The target, a Phage-Barnase-EndoU-ColicinE5/D-RelE like nuclease 2 domain-containing protein, had this sequence: MAINYIKKYKDFLELNHLNESQRKVSLKAIFDRDIADNMYFTFQTKIIRPLKKEDVIDVDSLFKHLTYKTEDTRDKKGKIIKSRDFFDFERSKRLHWILPHIKEKITDDVKIFSCENRIRGKDIIRTYIYNVTEKYIIILEPQRSKLDYYFITAYYLEKKYGGPNMIKNKFKNKLEEVY

The starting design, a helical minibinder of 63 residues, had this one: MFTEFQKELAKDLSPEQQEIMLELKEKMEKNGIDQDTIDEALSFYAQHKDVDLFKRLFGKYVN

Backbone model:
Amino acid sequence: MAINYIKKYKDFLELNHLNESQRKVSLKAIFDRDIADNMYFTFQTKIIRPLKKEDVIDVDSLFKHLTYKTEDTRDKKGKIIKSRDFFDFERSKRLHWILPHIKEKITDDVKIFSCENRIRGKDIIRTYIYNVTEKYIIILEPQRSKLDYYFITAYYLEKKYGGPNMIKNKFKNKLEEVY
Amino acid sequence: MFTEFQKELAKDLSPEQQEIMLELKEKMEKNGIDQDTIDEALSFYAQHKDVDLFKRLFGKYVN
Repeated sequence: MAINYIKKYKDFLELNHLNESQRKVSLKAIFDRDIADNMYFTFQTKIIRPLKKEDVIDVDSLFKHLTYKTEDTRDKKGKIIKSRDFFDFERSKRLHWILPHIKEKITDDVKIFSCENRIRGKDIIRTYIYNVTEKYIIILEPQRSKLDYYFITAYYLEKKYGGPNMIKNKFKNKLEEVY
Repeated sequence: MFTEFQKELAKDLSPEQQEIMLELKEKMEKNGIDQDTIDEALSFYAQHKDVDLFKRLFGKYVN
């Protein structure tokens, strides 16, 4: 618990020896420090907000997204449903990596870029903070006001799913400016 | 049908997840999304296996 609180990038949080309650306490302390209770959780001076649920900012869902995962499955009637939540070691052990990447304190090879995709005449812009060295990516959505971002996700790009190659290709097509 | 690249993405998915991935592909094709973007989105689905998470990033492509 206290050992994880002082961990730095590039170290991983030590979670394997903790039970579920201990993991939540340890991770929540880091999440509160770096994200939930941090008035300077900003990228290039713009506030980063959790996505809304029913028009309300949902901090608890962001914590769950960064520490737990679920997978698609089917119920007895064949309806697509979610499995119960289970612990996401890869996101959780890197939880403390988010803030230093957002604050641009990483000296490794980090690419910061925006990409645009057109769909039916509308532009969709995403901003990527991609650590090439560690294959770690944070994805933000700039708001039309240009005053804030929504936090979309952060995760390790697994090579077997083509992730690093896909992001490399997006970088080739990056916009001239970071939005 | 999946391309060879997409078949590789799908090999670790359950049959249910493969059906979802195919449905997402077909919806993006119907909406005119380019192949590189479809591959990016399907790569994301294959790693996370979570259509709700997929929609947070790519939902506009499948509606």

The site centered on a set of target strands carrying Asn117, Ile119, Arg126, Tyr128 and Tyr155. On one side lay a loop with Tyr161 and a helix with Met166 and Lys170; on the other were His65, Arg91 and a strand bearing Asp72 and Arg74. All structures here were predicted, and the effect of each change was judged from the modelled interface rather than measured. Each design altered the parent sequence, meaning the best binder so far.

The first design made the change D52H in the binder's fourth helix, and predicted affinity decreased. Asp52 had formed a salt bridge with the target's Lys82. Histidine still rested against that lysine but had no negative charge to offer it, which probably accounted for the loss.

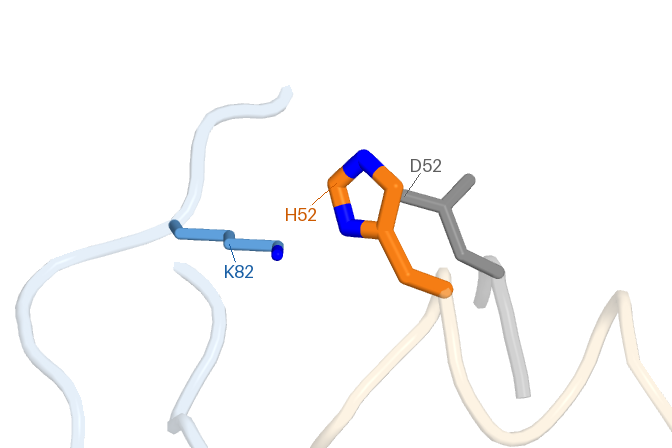
D52H beside the target's Lys82, with the old side chain in gray, the new one in orange and target residues in blue. Throughout, dashed lines are the polar contacts of just the one model drawn; the discussion ignores those that don't recur across predictions.

With R56W, in the same helix, the modelled interface deteriorated. Arg56 had leaned on the target's Leu51, and tryptophan reached Ser61 and His65 as well. However, the binder's Gln17 and Tyr45 lost their hydrogen bonds to the target's Asp72, so fitting the bulky ring may have come at a cost elsewhere.

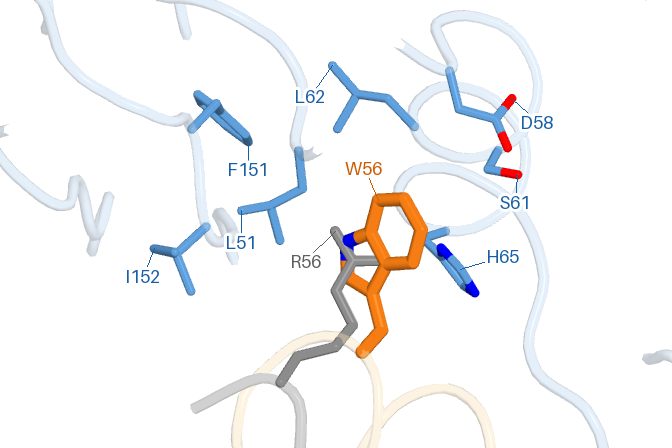
R56W among the target's Leu51, Ser61 and His65.

N31Y, in the second helix, was computed to be unfavorable. Asn31 had made a hydrogen bond to the target's Arg120, whereas tyrosine only grazed it. The small amide seemed better placed to meet that arginine.

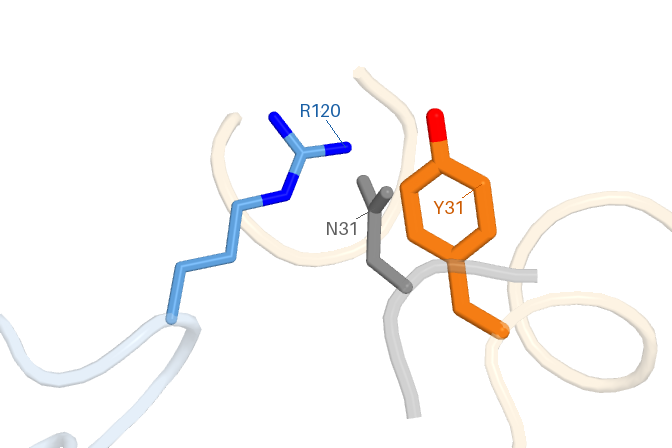
N31Y next to the target's Arg120.

The next design combined E16R and A46E, and predicted affinity fell sharply, with no reliable binding pose. Glu16, in the second helix, had sat against the target's Arg74, where another arginine would invite repulsion. Ala46, in the third, had rested on the target's Tyr161, a spot that might not accommodate a larger, charged group. Either change could have been responsible.

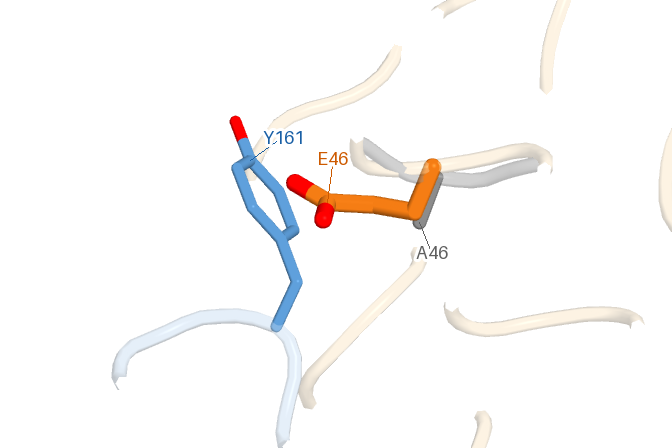
A46E overlaid on the parent's pose, near the target's Tyr161.

T3D, near the binder's N-terminus, improved the modelled interface. Neither residue touched the target consistently. Elsewhere, the binder's Glu16 gained a hydrogen bond to the target's Thr73, Glu23 a salt bridge to Arg74, and Glu40 a contact with Met166. Aspartate can stabilize the start of a helix, but the contacts offered no direct explanation. T3D joined the parent sequence.

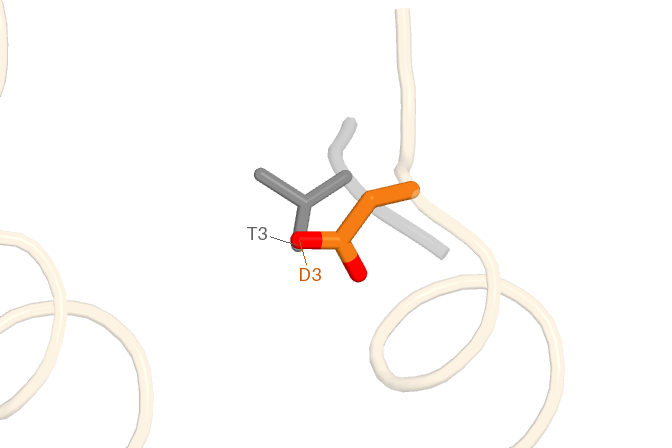
T3D, with no target residue close enough to draw.

K49N and D50K, neighbors in the loop before the fourth helix, were together expected to hurt badly, and the binder could no longer be placed with confidence. Lys49 had made hydrogen bonds to the target's Tyr161 and, backbone to backbone, to Asp72. Asp50 had lain near that same aspartate but also paired with the target's Lys82. Reversing its charge might have eased one repulsion only to create another, while the shorter Asn49 might have fallen short of the tyrosine.

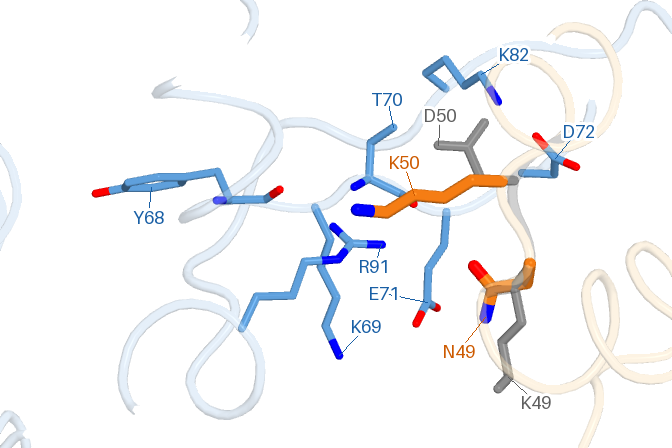
K49N and D50K on the parent's pose, near the target's Glu71, Asp72 and Lys82.

For Q17R with Q47H, predicted affinity was far lower and the pose uncertain. Both glutamines had bonded to target backbone: Gln17 at Asp72, and Gln47 at Tyr156 and Glu158. From the third helix, Gln47 had also nestled against the target's Tyr155 and Tyr161. A glutamine amide can both donate and accept hydrogen bonds, in a geometry that these replacements may have failed to reproduce.

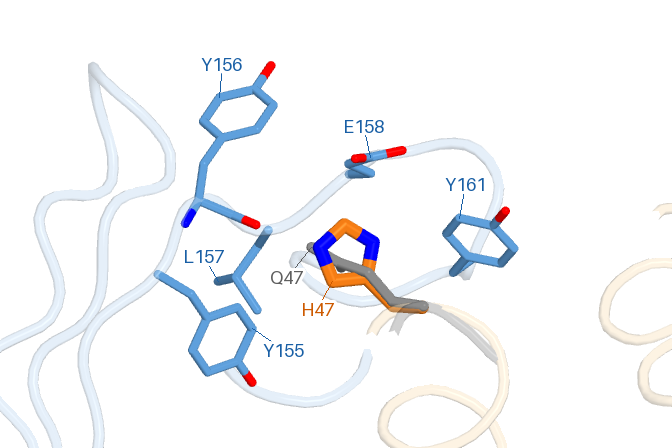
Q47H on the parent's pose, among the target's Tyr155, Tyr156, Glu158 and Tyr161.

Pairing H48L with R56Q lowered predicted affinity. Leucine kept His48's contact with the target's Tyr155 but dropped its hydrogen bond to Arg91. Gln56 left the target's Leu51 and His65 and bonded to Asn117, Arg126 and Tyr128 as the whole pose shifted. The binder's Glu40 also lost its salt bridge to the target's Lys170. The new bonds apparently did not repay what was given up.

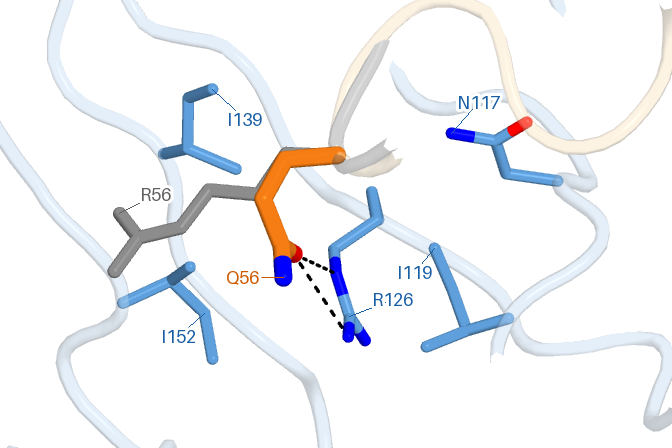
R56Q, with the old binder laid onto the new pose, near the target's Asn117, Arg126 and Ile152.

E23D and K55N were computed to be strongly unfavorable as a pair. Glu23, in the second helix, had formed a salt bridge with the target's Arg74, which aspartate, one carbon shorter, did not keep. Position 55 had no lasting target contact before or after. The binder's Glu16 and Gln17 also lost hydrogen bonds to the same target strand, suggesting that this edge had loosened, though K55N could have contributed indirectly.

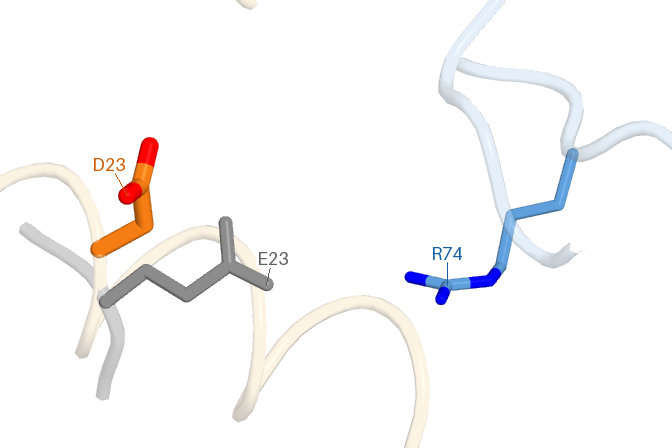
E23D beside the target's Arg74.

When Q47R was combined with L57I, the modelled interface deteriorated severely, leaving no dependable pose. Arginine is longer than Gln47 and its tip only donates hydrogen bonds, so it may have suited the target's backbone poorly. Leu57, in the fourth helix, had rested on the target's Ile139 and Ile152, and isoleucine's earlier branch could have disturbed that fit.

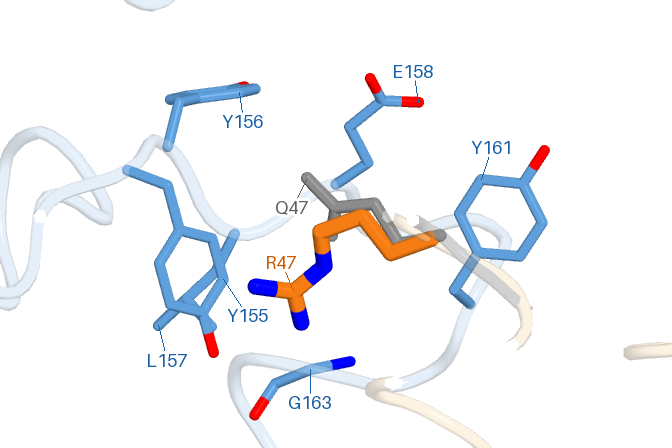
Q47R on the parent's pose, near the target's Tyr155, Tyr156, Glu158 and Tyr161.

With H48F and L57A, predicted affinity increased. Phe48 replaced histidine's hydrogen bond to the target's Arg91 with packing against it, and stayed on Tyr155. An aromatic face can lie favorably against arginine, something the leucine tried earlier could not offer. Ala57 kept the backbone hydrogen bond to the target's Arg126 and touched Thr153 instead of Ile139 and Ile152. The binder's Ile33 and Asp34 also gained contacts with the target's Asn117. Both changes were carried forward, their separate contributions unknown.

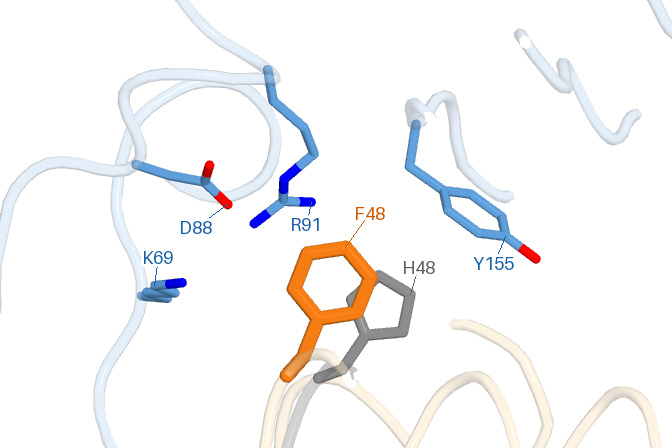
H48F among the target's Lys69, Asp88, Arg91 and Tyr155.

The following design brought together D34N and D52H, and the modelled interface improved. In the loop before the third helix, Asp34 had reached the target's Asn117 only through its backbone. Asn34 kept that bond and added side-chain hydrogen bonds to Asn117 and the backbone of Glu116, plausibly because an amide can donate where a carboxylate cannot. His52 left the target's Lys82 to rest on Thr70 and bond to Asp72.

D52H alone had been unfavorable in the starting design, but its partners were different here, so it could have been either an asset or a tolerated cost. Both changes entered the parent sequence.

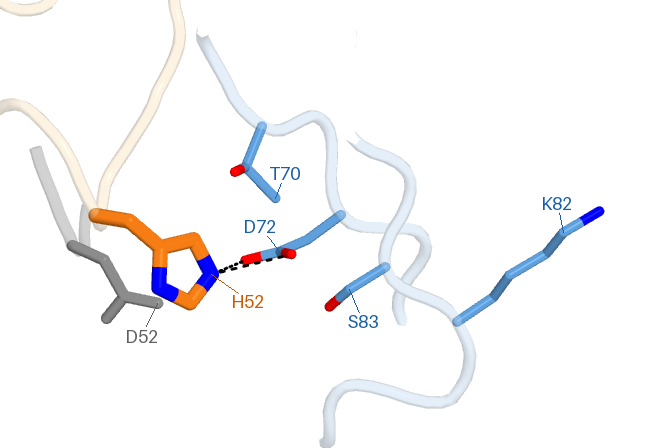
D52H near the target's Thr70, Asp72 and Lys82.

E40F with K49I sharply reduced predicted affinity, and no convincing pose emerged. Glu40, in the third helix, had lain against the target's Met166 while making a hydrogen bond to Tyr128 and a salt bridge to Lys170. Lys49 had bonded to the target's Tyr161. Neither hydrophobic replacement could supply those polar links, a likely reason for the decline.

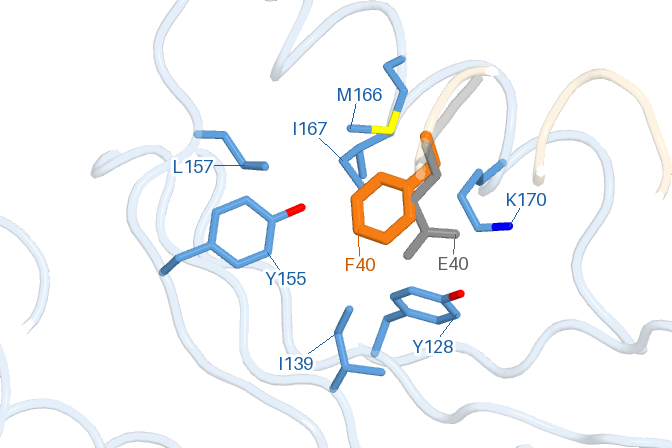
E40F on the parent's pose, among the target's Tyr128, Met166 and Lys170.

Q47H returned alongside A57E, and the pair was expected to hurt greatly; the pose was again unresolved. Histidine put Gln47's bonds to the target backbone at risk. Glutamate, meanwhile, brought bulk and charge to where Ala57 had met the target's Thr153, near nonpolar side chains that would offer a carboxylate little support.

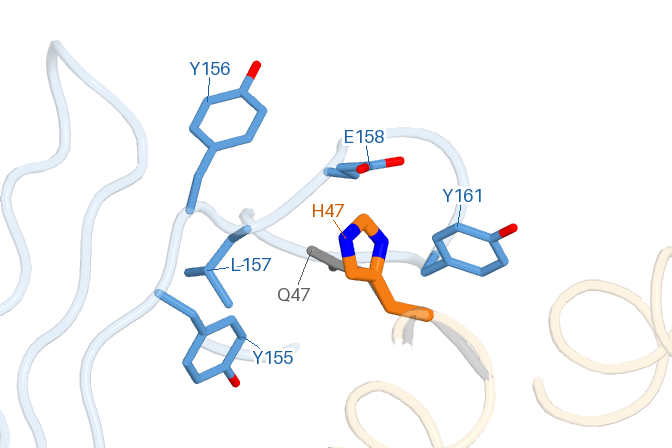
Q47H on the parent's pose, beside the target's Tyr156, Glu158 and Tyr161.

Predicted affinity was much lower for E16R with Q47A, which also lacked a trustworthy pose. Glu16 by now formed a salt bridge with the target's Arg74, and arginine would turn that attraction into repulsion. Alanine removed the amide of Gln47 altogether. Every replacement of this glutamine had fared poorly, though always alongside another change.

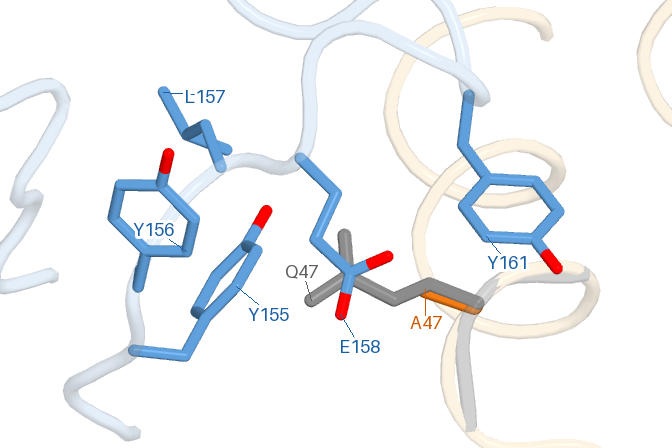
Q47A on the parent's pose, near the target's Tyr156, Glu158 and Tyr161.

E16K plus E40V was computed to be highly unfavorable, with the binder's placement left in doubt. The design removed the acids that had paired with the target's Arg74 and Lys170. Lysine would have faced a like charge, and valine could neither pair with Lys170 nor bond to Tyr128.

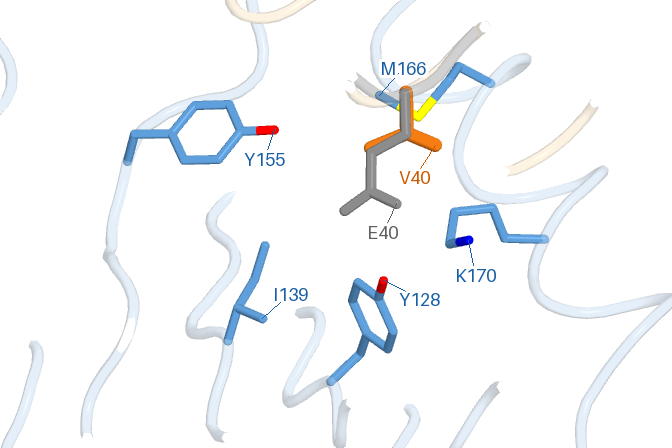
E40V on the parent's pose, near the target's Tyr128, Met166 and Lys170.

With F44W and R56L, the modelled interface deteriorated. Trp44, in the third helix, lay on the target's Tyr155 just as phenylalanine had. Arg56 had stretched along the target's Leu51 and His65 and bonded to Ser61, but leucine merely brushed Leu51. Together with the tryptophan and glutamine results, this suggested that arginine's combination of reach and a polar tip suited the position.

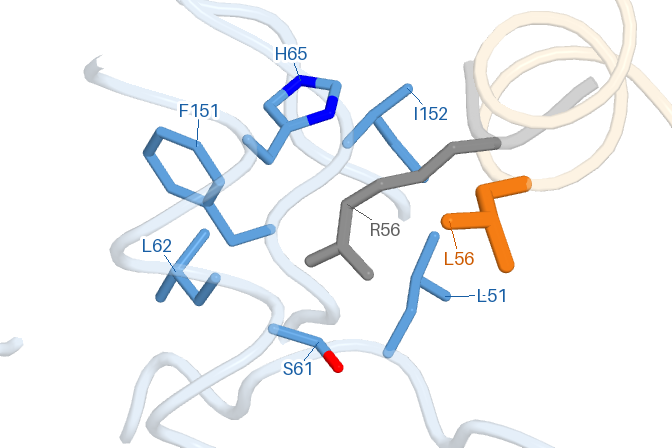
R56L among the target's Leu51, Ser61 and His65.

L9A and Y61R together decreased predicted affinity. Ala9, in the first helix, still touched the target's Tyr161. Arg61, in the fourth, stayed on the target's Ile124 but gave up tyrosine's contact with Ile119, and its new salt bridge to Glu141 placed it near the like-charged Arg126. The binder's Ile33 and Asn34 also lost contacts with the target's Asn117, perhaps outweighing the new charge pair.

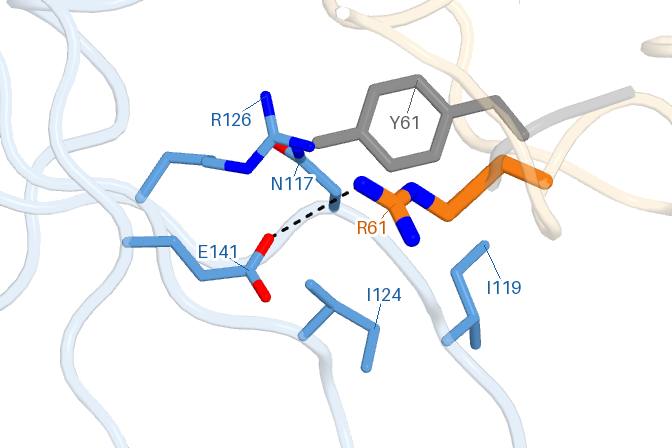
Y61R among the target's Ile119, Ile124, Arg126 and Glu141.

The best design overall carried T3D, D34N, H48F, D52H and L57A. Its interface was modelled with confidence, and its predicted affinity was far higher than at the start.

Its sequence was: MFDEFQKELAKDLSPEQQEIMLELKEKMEKNGINQDTIDEALSFYAQFKDVHLFKRAFGKYVN

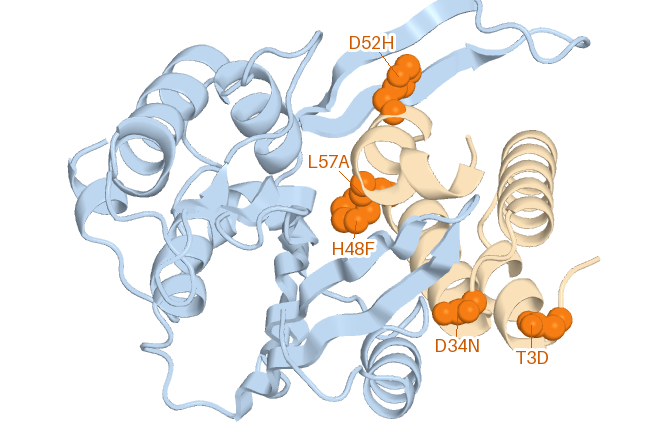
The final complex, with the target in pale blue, the binder in pale orange and side chains that differ from the start as orange spheres.

For this target, the predictions favored a third helix with precise polar contacts set among aromatic ones. The binder's Gln47 met the target backbone at Tyr156 and Glu158, Glu40 met Tyr128 and Lys170, and Phe44 and Phe48 covered Tyr155, with Phe48 also against Arg91. Around this core they favored an acid at binder position 16 facing the target's Arg74, small amides at 31 and 34 for Arg120 and Asn117, and Lys49 reaching Tyr161. In the fourth helix, the preferred set was His52 near the target's Asp72, a long Arg56 beside His65, a small Ala57, and Tyr61 on Ile119 and Ile124. Aspartate was favored at binder position 3, away from the interface.

The predictions argued against placing positive charge opposite the target's Arg74, shortening the binder's Glu23, trading Glu40 or Lys49 for hydrophobic residues, and replacing Gln47 or Arg56. Most of this evidence came from paired changes, so it supported the combinations more firmly than any one residue.